# Substitutions in a minibinder against an ABM domain-containing protein

The target is an ABM domain-containing protein from Alphaproteobacteria.

Target sequence: MIVVIGSFRIPPSMVEVVRPVMGEMITASRREEGCIEYAYALDVIDEGLVRVCEKWRDRAALEAHFRTAHIAEWRAQVSALAVSERDLVAHETDEGFYL

Starting minibinder: NKKKKSKEAKARMLRVLLRLIQLFIKSLRKMKDAGESDIELLEEAQEIAEKFKQKLKEIASDDDDVDEAEVEKVKSALEDLQKLIDEMAKKAQ

Modelled complex:
């Protein structure tokens, strides 16, 4: 199992602008065969900080994700938005345990 | 091939940039109509507008890979954005 944890920063005034764009990326990613979880969340204290949480069946599923049309679209949007402080890390994990 | 892929990538970039500018204009108009503009918002909006202008320059730096009609659409949208920011700045004085 692959878990991706991270964040990126957008200008606070752009949050509502990019909400539909982020929604399209999230919706398309959730339809992928190997996607278990895909979410962006706004930090409740830091208005410009977007938290990222993803879960993929395996590394091959994550690699297939990077070849999709919606990833190409998102990368173009990230470039145009001047997204900053992007820090995403993939972790190979077991299934974990319930709390 | 390289030329076809580069042209497709630049076309995607122009389309994306145009959409983001139009979404930003729509958002700023809502704030203007609601009376929700202040000097800090307008300063940030101007910085974002300058970043959009710089991105267009980067995309259009190699003329044989880009559709000039799409470049003109982006330029027109940037002019509209700048006019809106300028109008909002006058009202905030």
């Amino acid at each position: 199992m692959i878990v991706v944890i991270g964040s990126f920063r957008i200008p606070p005034s752009m949050v509502e602008v990019v909400r539909p764009v982020m929604g399209e990326m999230i919706t398309a990613s959730r339809r992928e065969e190997g996607c278990i979880e895909y979410a962006y969340a706004l930090d409740v204290i830091d208005e410009g900080l977007v938290r990222v949480c993803e879960k993929w069946r395996d590394r091959a599923a994550l690699e297939a994700h990077f070849r999709t049309a919606h990833i190409a679209e998102w990368r173009a949007q990230v470039s145009a938005l001047a997204v900053s402080e992007r820090d995403l890390v993939a972790h190979e994990t077991d299934e974990g345990f319930y709390l | 091939n390289k030329k076809k892929k580069s042209k497709e990538a630049k076309a995607r970039m122009l389309r994306v940039l145009l959409r983001l500018i139009q979404l930003f204009i729509k958002s700023l108009r809502k704030m203007k109509d609601a009376g929700e503009s202040d000097i800090e918002l307008l300063e940030e909006a101007q910085e974002i507008a300058e970043k959009f202008k710089q991105k267009l320059k980067e995309i259009a730096s190699d003329d044989d890979d880009v559709d000039e009609a799409e470049v003109e659409k982006v330029k027109s949208a940037l002019e509209d954005l700048q006019k809106l920011i300028d109008e909002m700045a006058k009202k905030a004085q």

All structures and binding outcomes described here are computed predictions, not measurements.

## K4E

With K4E in the binder's first helix, predicted binding is essentially unchanged. Neither lysine nor glutamate makes steady contact with the target, which probably explains why the charge reversal matters little. The starting design is retained.

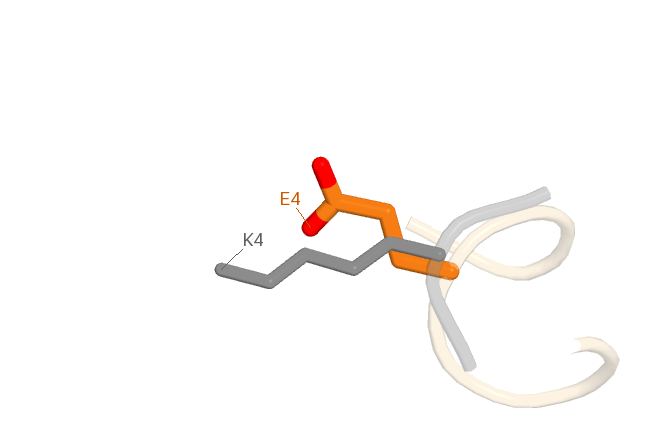
K4E, with no target residue near enough to show; in close-ups, old side chains are gray, new ones orange and target residues blue. In every panel, a dashed line is a polar contact in that particular model; the text goes by what most predictions agree on, which may be fewer bonds.

## E70Q, Q82I and D86E

The E70Q, Q82I, D86E mutant is predicted to bind more tightly. All three positions lie in the third helix and have no steady target contact before or after. Elsewhere, binder L23 now packs against target P20, and binder L41 against target S13. Any effect is presumably indirect and cannot be assigned to one substitution. This becomes the best design so far.

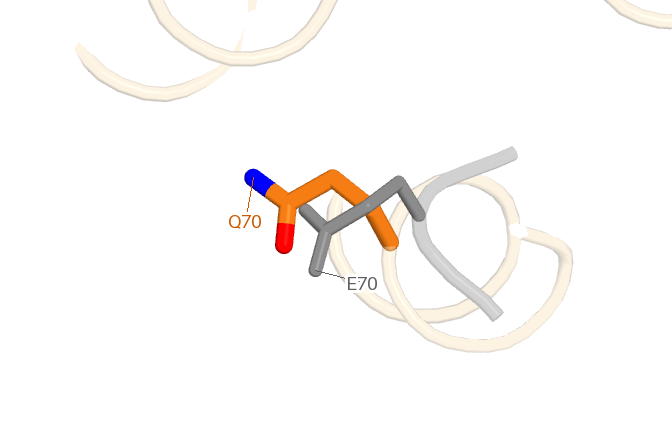
E70Q, with no target residue nearby.

## V16R, R19I and F24K

Together, V16R, R19I and F24K are expected to hurt greatly, and no reliable bound arrangement emerges. In the unsubstituted first helix, V16 rests on target A76 and Q77, R19 forms a salt bridge with target E24, and F24 covers target M14 and V17. Putting charges on two nonpolar contacts while removing an ion pair plausibly undoes this face. The mutant is dropped.

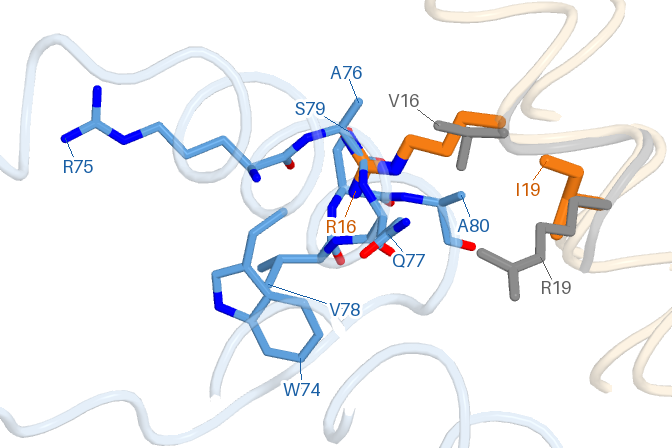
V16R and R19I overlaid on the earlier design's pose, beside target W74 through A80.

## L20Q, F52M and K55A

Combining L20Q, F52M and K55A is computed to be strongly unfavorable, leaving the binder's placement uncertain. Beforehand, first-helix L20 lies against target L81, while in the second helix F52 grazes target M14 and A80, and K55 hydrogen-bonds to target S79. A polar amide is a poor partner for leucine, and alanine cannot make that hydrogen bond, though these possible costs cannot be separated. None of the changes is kept.

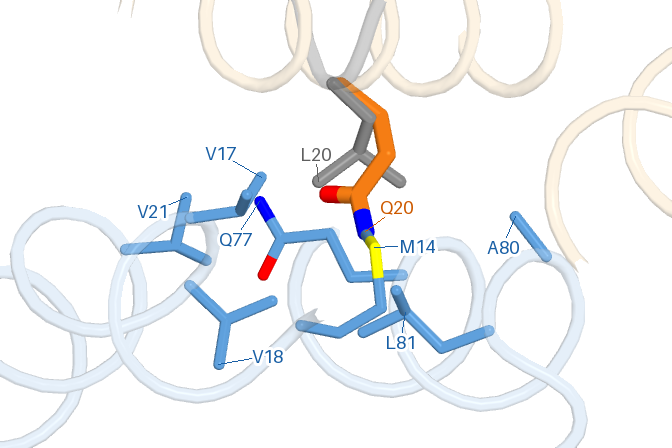
L20Q overlaid on the earlier design's pose, with target M14, V17, V21 and L81 among its neighbors.

## S27H

The S27H mutant is expected to be a stronger binder. Serine at this first-helix position only brushes target V17, whereas the larger histidine ring packs against it, probably filling space that serine leaves open. Binder E44 gains contact with target M14, and binder F52 with target A80, although E44 loses its hydrogen bonds to target S13. H27 is carried forward.

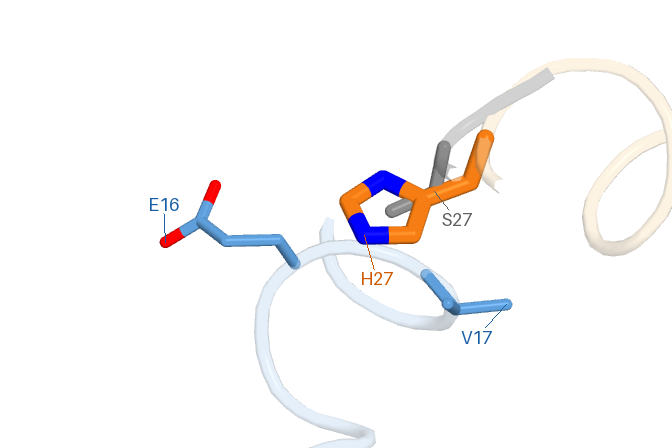
S27H beside target E16 and V17.

## V16A, E44K and I48E

With V16A, E44K and I48E, predicted binding is sharply reduced compared with the best design so far. The binder shifts, and A16 keeps contact with target A76 and Q77, adding a backbone hydrogen bond to the latter, but loses target E73. In the second helix, E44 had packed against target P11 and M14, and I48 against M14; neither replacement holds a steady contact. Uncovering this nonpolar patch is a likely cost, and the mutant is set aside.

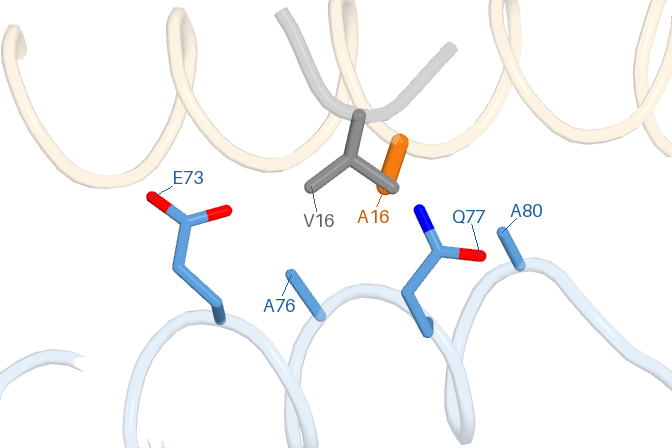
V16A with target E73, A76, Q77 and A80.

## E40Q and K55G

The E40Q, K55G mutant is predicted to bind more weakly. Binder E40 had only marginal contact with target S13, but K55 both hydrogen-bonded to target S79 and lay against target A80. Neither replacement engages the target steadily. Glycine lacks a side chain and tends to destabilize helices, making K55G the likelier cause, though it is not tested alone. Both are discarded.

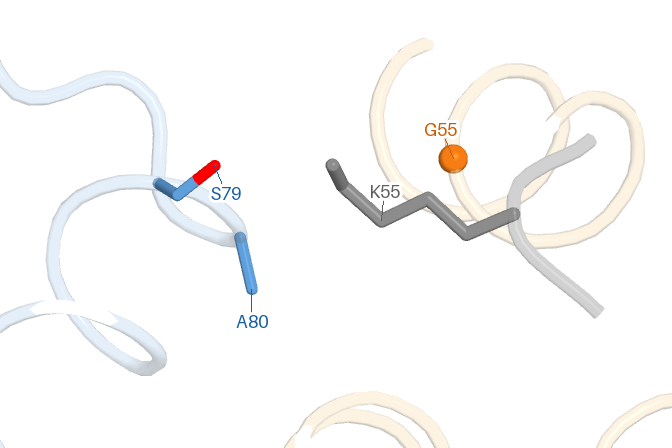
K55G near target S79 and A80.

## V16T, I39E and E40K

V16T, I39E and E40K are jointly expected to hurt. Binder T16 still meets target A76 and Q77 but loses E73. In the second helix, position 39 stays clear of the target and position 40 still just grazes target S13. Threonine resembles valine in shape but trades a methyl for a hydroxyl, so position 16 may prefer a nonpolar group. The best design so far stands.

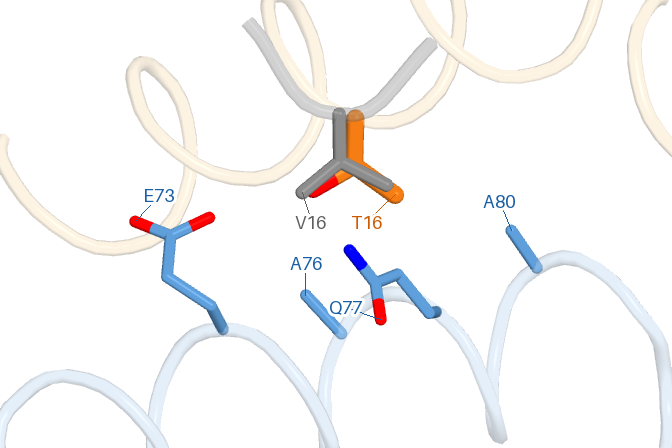
V16T facing target E73, A76, Q77 and A80.

## R19A

R19A is computed to be highly unfavorable. Binder R19 forms a salt bridge with target E24, while alanine has no steady contact. Binder M13 also loses contact with target A76, and binder L41 with target S13. The cost could come from losing either the charge or the long side chain, since alanine removes both. Arginine stays.

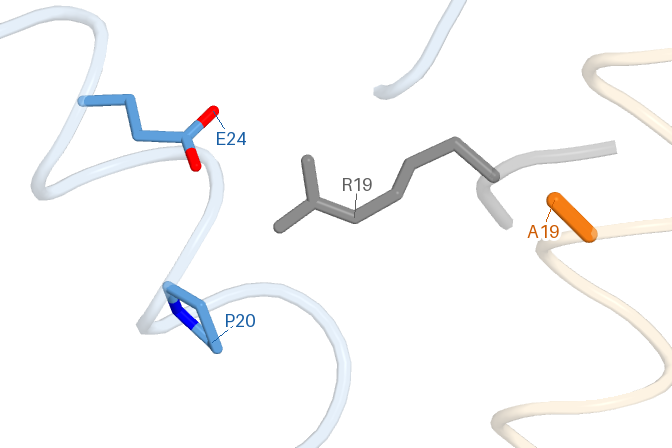
R19A near target P20 and E24.

## F52L

The F52L mutant is expected to be a weaker binder. Binder F52 packs against target A80, but the shorter leucine makes no steady contact. The binder moves, forming new contacts while its F24 loses target V17 and its E44 loses target P11. Hydrophobicity alone seems insufficient here, and reach or shape may help seat the helix. Phenylalanine is retained.

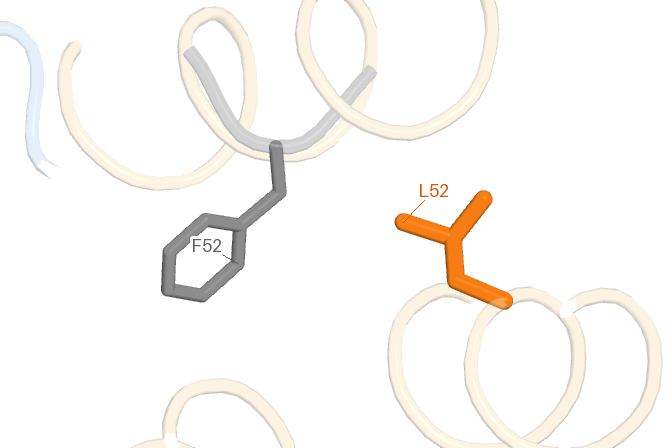
F52L, with the old binder overlaid on the new pose and no target residue close enough to show.

## A45L and K91A

With A45L and K91A, predicted binding is improved. In the second helix, A45 had no steady contact, whereas leucine reaches target M14, a good nonpolar partner. Binder F24 also gains contact with target L81, binder H27 with target E16, and binder L41 with target V17. Position 91, in the third helix, remains off the interface, so A45L is the more plausible contributor, though it is not isolated. Both enter the best design so far.

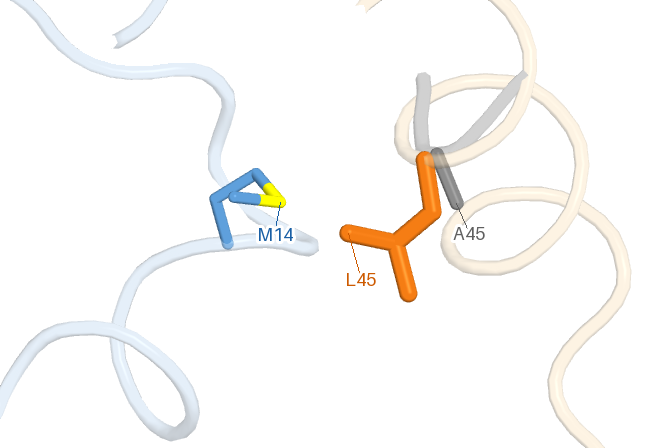
A45L beside target M14.

## M13L, E40T and F52M

M13L, E40T and F52M leave predicted binding about the same. Binder positions 13 and 52 loosen their contacts with target A76 and A80, respectively, while T40 settles against target S13. Binder K55 loses its hydrogen bond to target S79, suggesting that this bond is dispensable. Small gains and losses may cancel, and the mutant is not adopted.

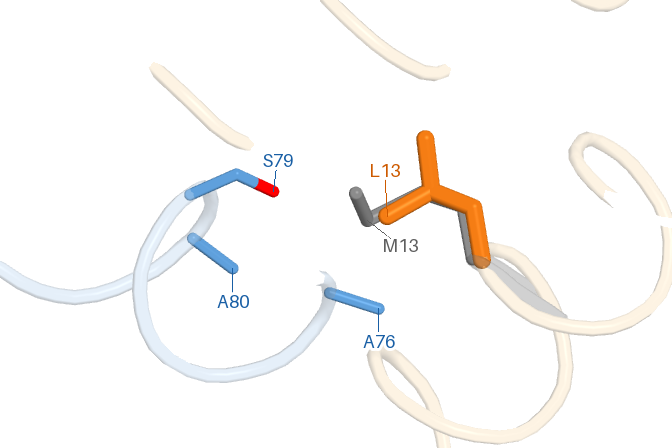
M13L near target A76, S79 and A80.

## V16I and F24I

The V16I, F24I mutant is predicted to bind far more weakly. Binder I16 keeps target E73 and Q77 but loses A76, as does binder R12. Where F24 spanned target M14, V17 and L81, isoleucine only skims V17. Both replacements are hydrophobic, so shape is the probable issue: isoleucine is bulkier than valine and lacks the breadth of an aromatic ring. Neither is kept.

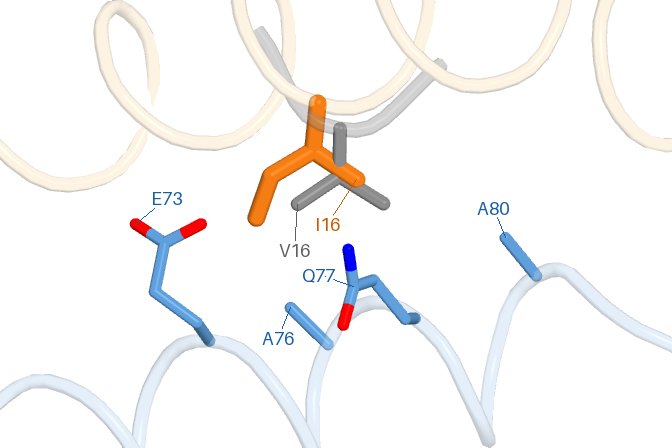
V16I with target E73, A76, Q77 and A80.

## L20K and E44S

L20K with E44S is expected to hurt severely, and no dependable pose is found. Lysine places a charge where binder L20 met target L81, and serine is probably too short to replace binder E44 against target P11 and M14. The result echoes the mutant containing L20Q, although neither isolates position 20. The pair is rejected.

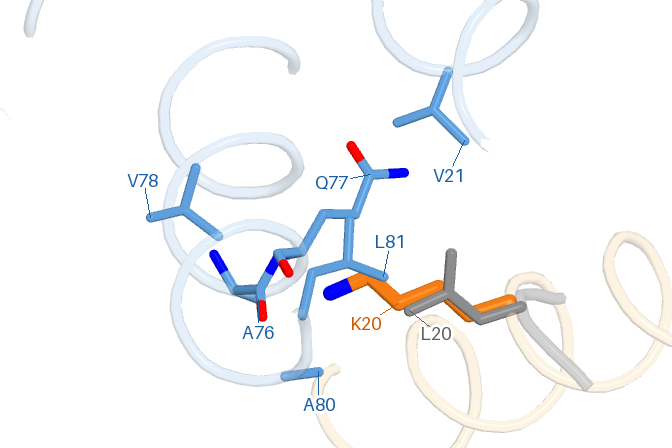
L20K overlaid on the earlier design's pose, near target V21, Q77, A80 and L81.

## V16N

With V16N alone, predicted binding is greatly reduced. Asparagine still touches target E73 and Q77 but loses A76. Binder R12 and M13 lose A76 too, and R12 also leaves target A72. Taken with the other mutants at position 16, this suggests that valine's compact, nonpolar shape seats the first helix against the target helix. V16 is kept.

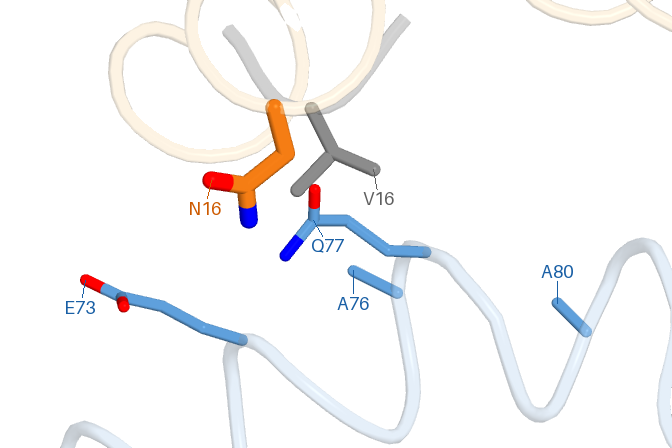
V16N facing target E73, A76, Q77 and A80.

## R19M and L41M

For R19M with L41M, predicted binding is little changed. In the best design so far, R19 no longer holds a steady target contact, and methionine in its place packs against target Q77. Binder M41 keeps target S13 and V17 but loses M14. Set beside R19A, this hints that length matters more than charge at position 19, although the backgrounds differ. The mutant is not carried forward.

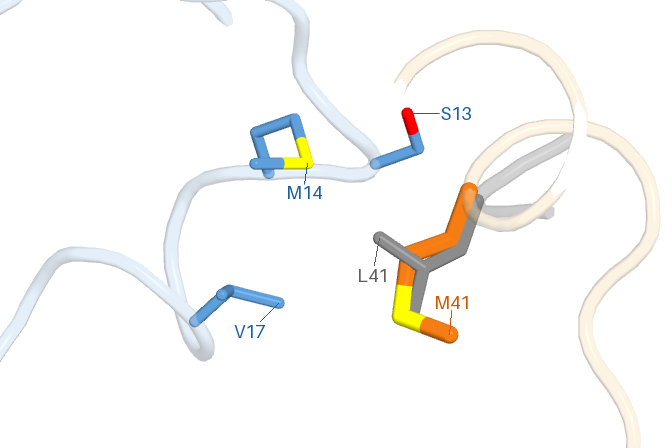
L41M beside target S13, M14 and V17.

## The best design overall

The best design carries S27H, A45L, E70Q, Q82I, D86E and K91A. It is predicted to bind much more tightly than the starting design, with a confidently modelled interface.

Final sequence: NKKKKSKEAKARMLRVLLRLIQLFIKHLRKMKDAGESDIELLEELQEIAEKFKQKLKEIASDDDDVDEAQVEKVKSALEDLIKLIEEMAKAAQ

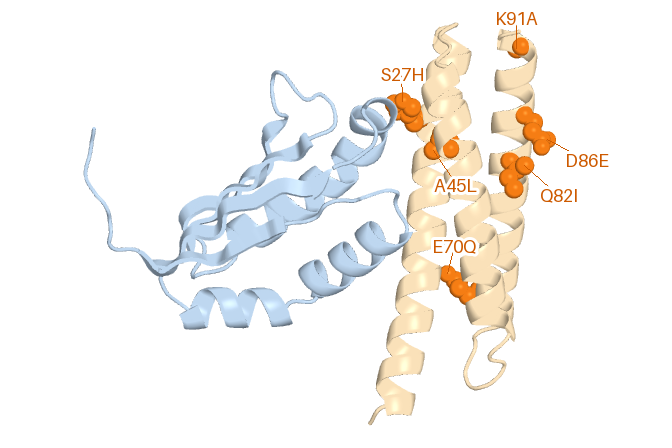
The final complex, with the target pale blue, the binder pale orange and side chains that differ from the start as orange spheres.

## What this target wants from a binder

The predictions favor close, largely nonpolar packing on two neighboring target patches. At the first, around target M14 and V17, they favor a broad aromatic at binder position 24, a ring such as histidine at 27, and aliphatic side chains at 41, 45 and 48. Binder E44 lies across target P11 and M14, apparently contributing through its length.

At the second, spanning target A72 to L81, they favor valine at binder position 16, flanked by R12 and M13, and leucine at 20 against target L81. Binder F52 and K55 cover target A80. Position 19 appears to suit a long side chain, charged or not.

The predictions argue against polar or charged replacements at binder positions 16, 20, 24 and 48, and against shortening 19, 44 or 55. Even hydrophobic swaps at 16, 24 and 52 deserve caution, because shape seems to count as well. Much of this evidence comes from combined substitutions, and it is firmest for V16, R19, H27 and F52, where single changes isolate the effect.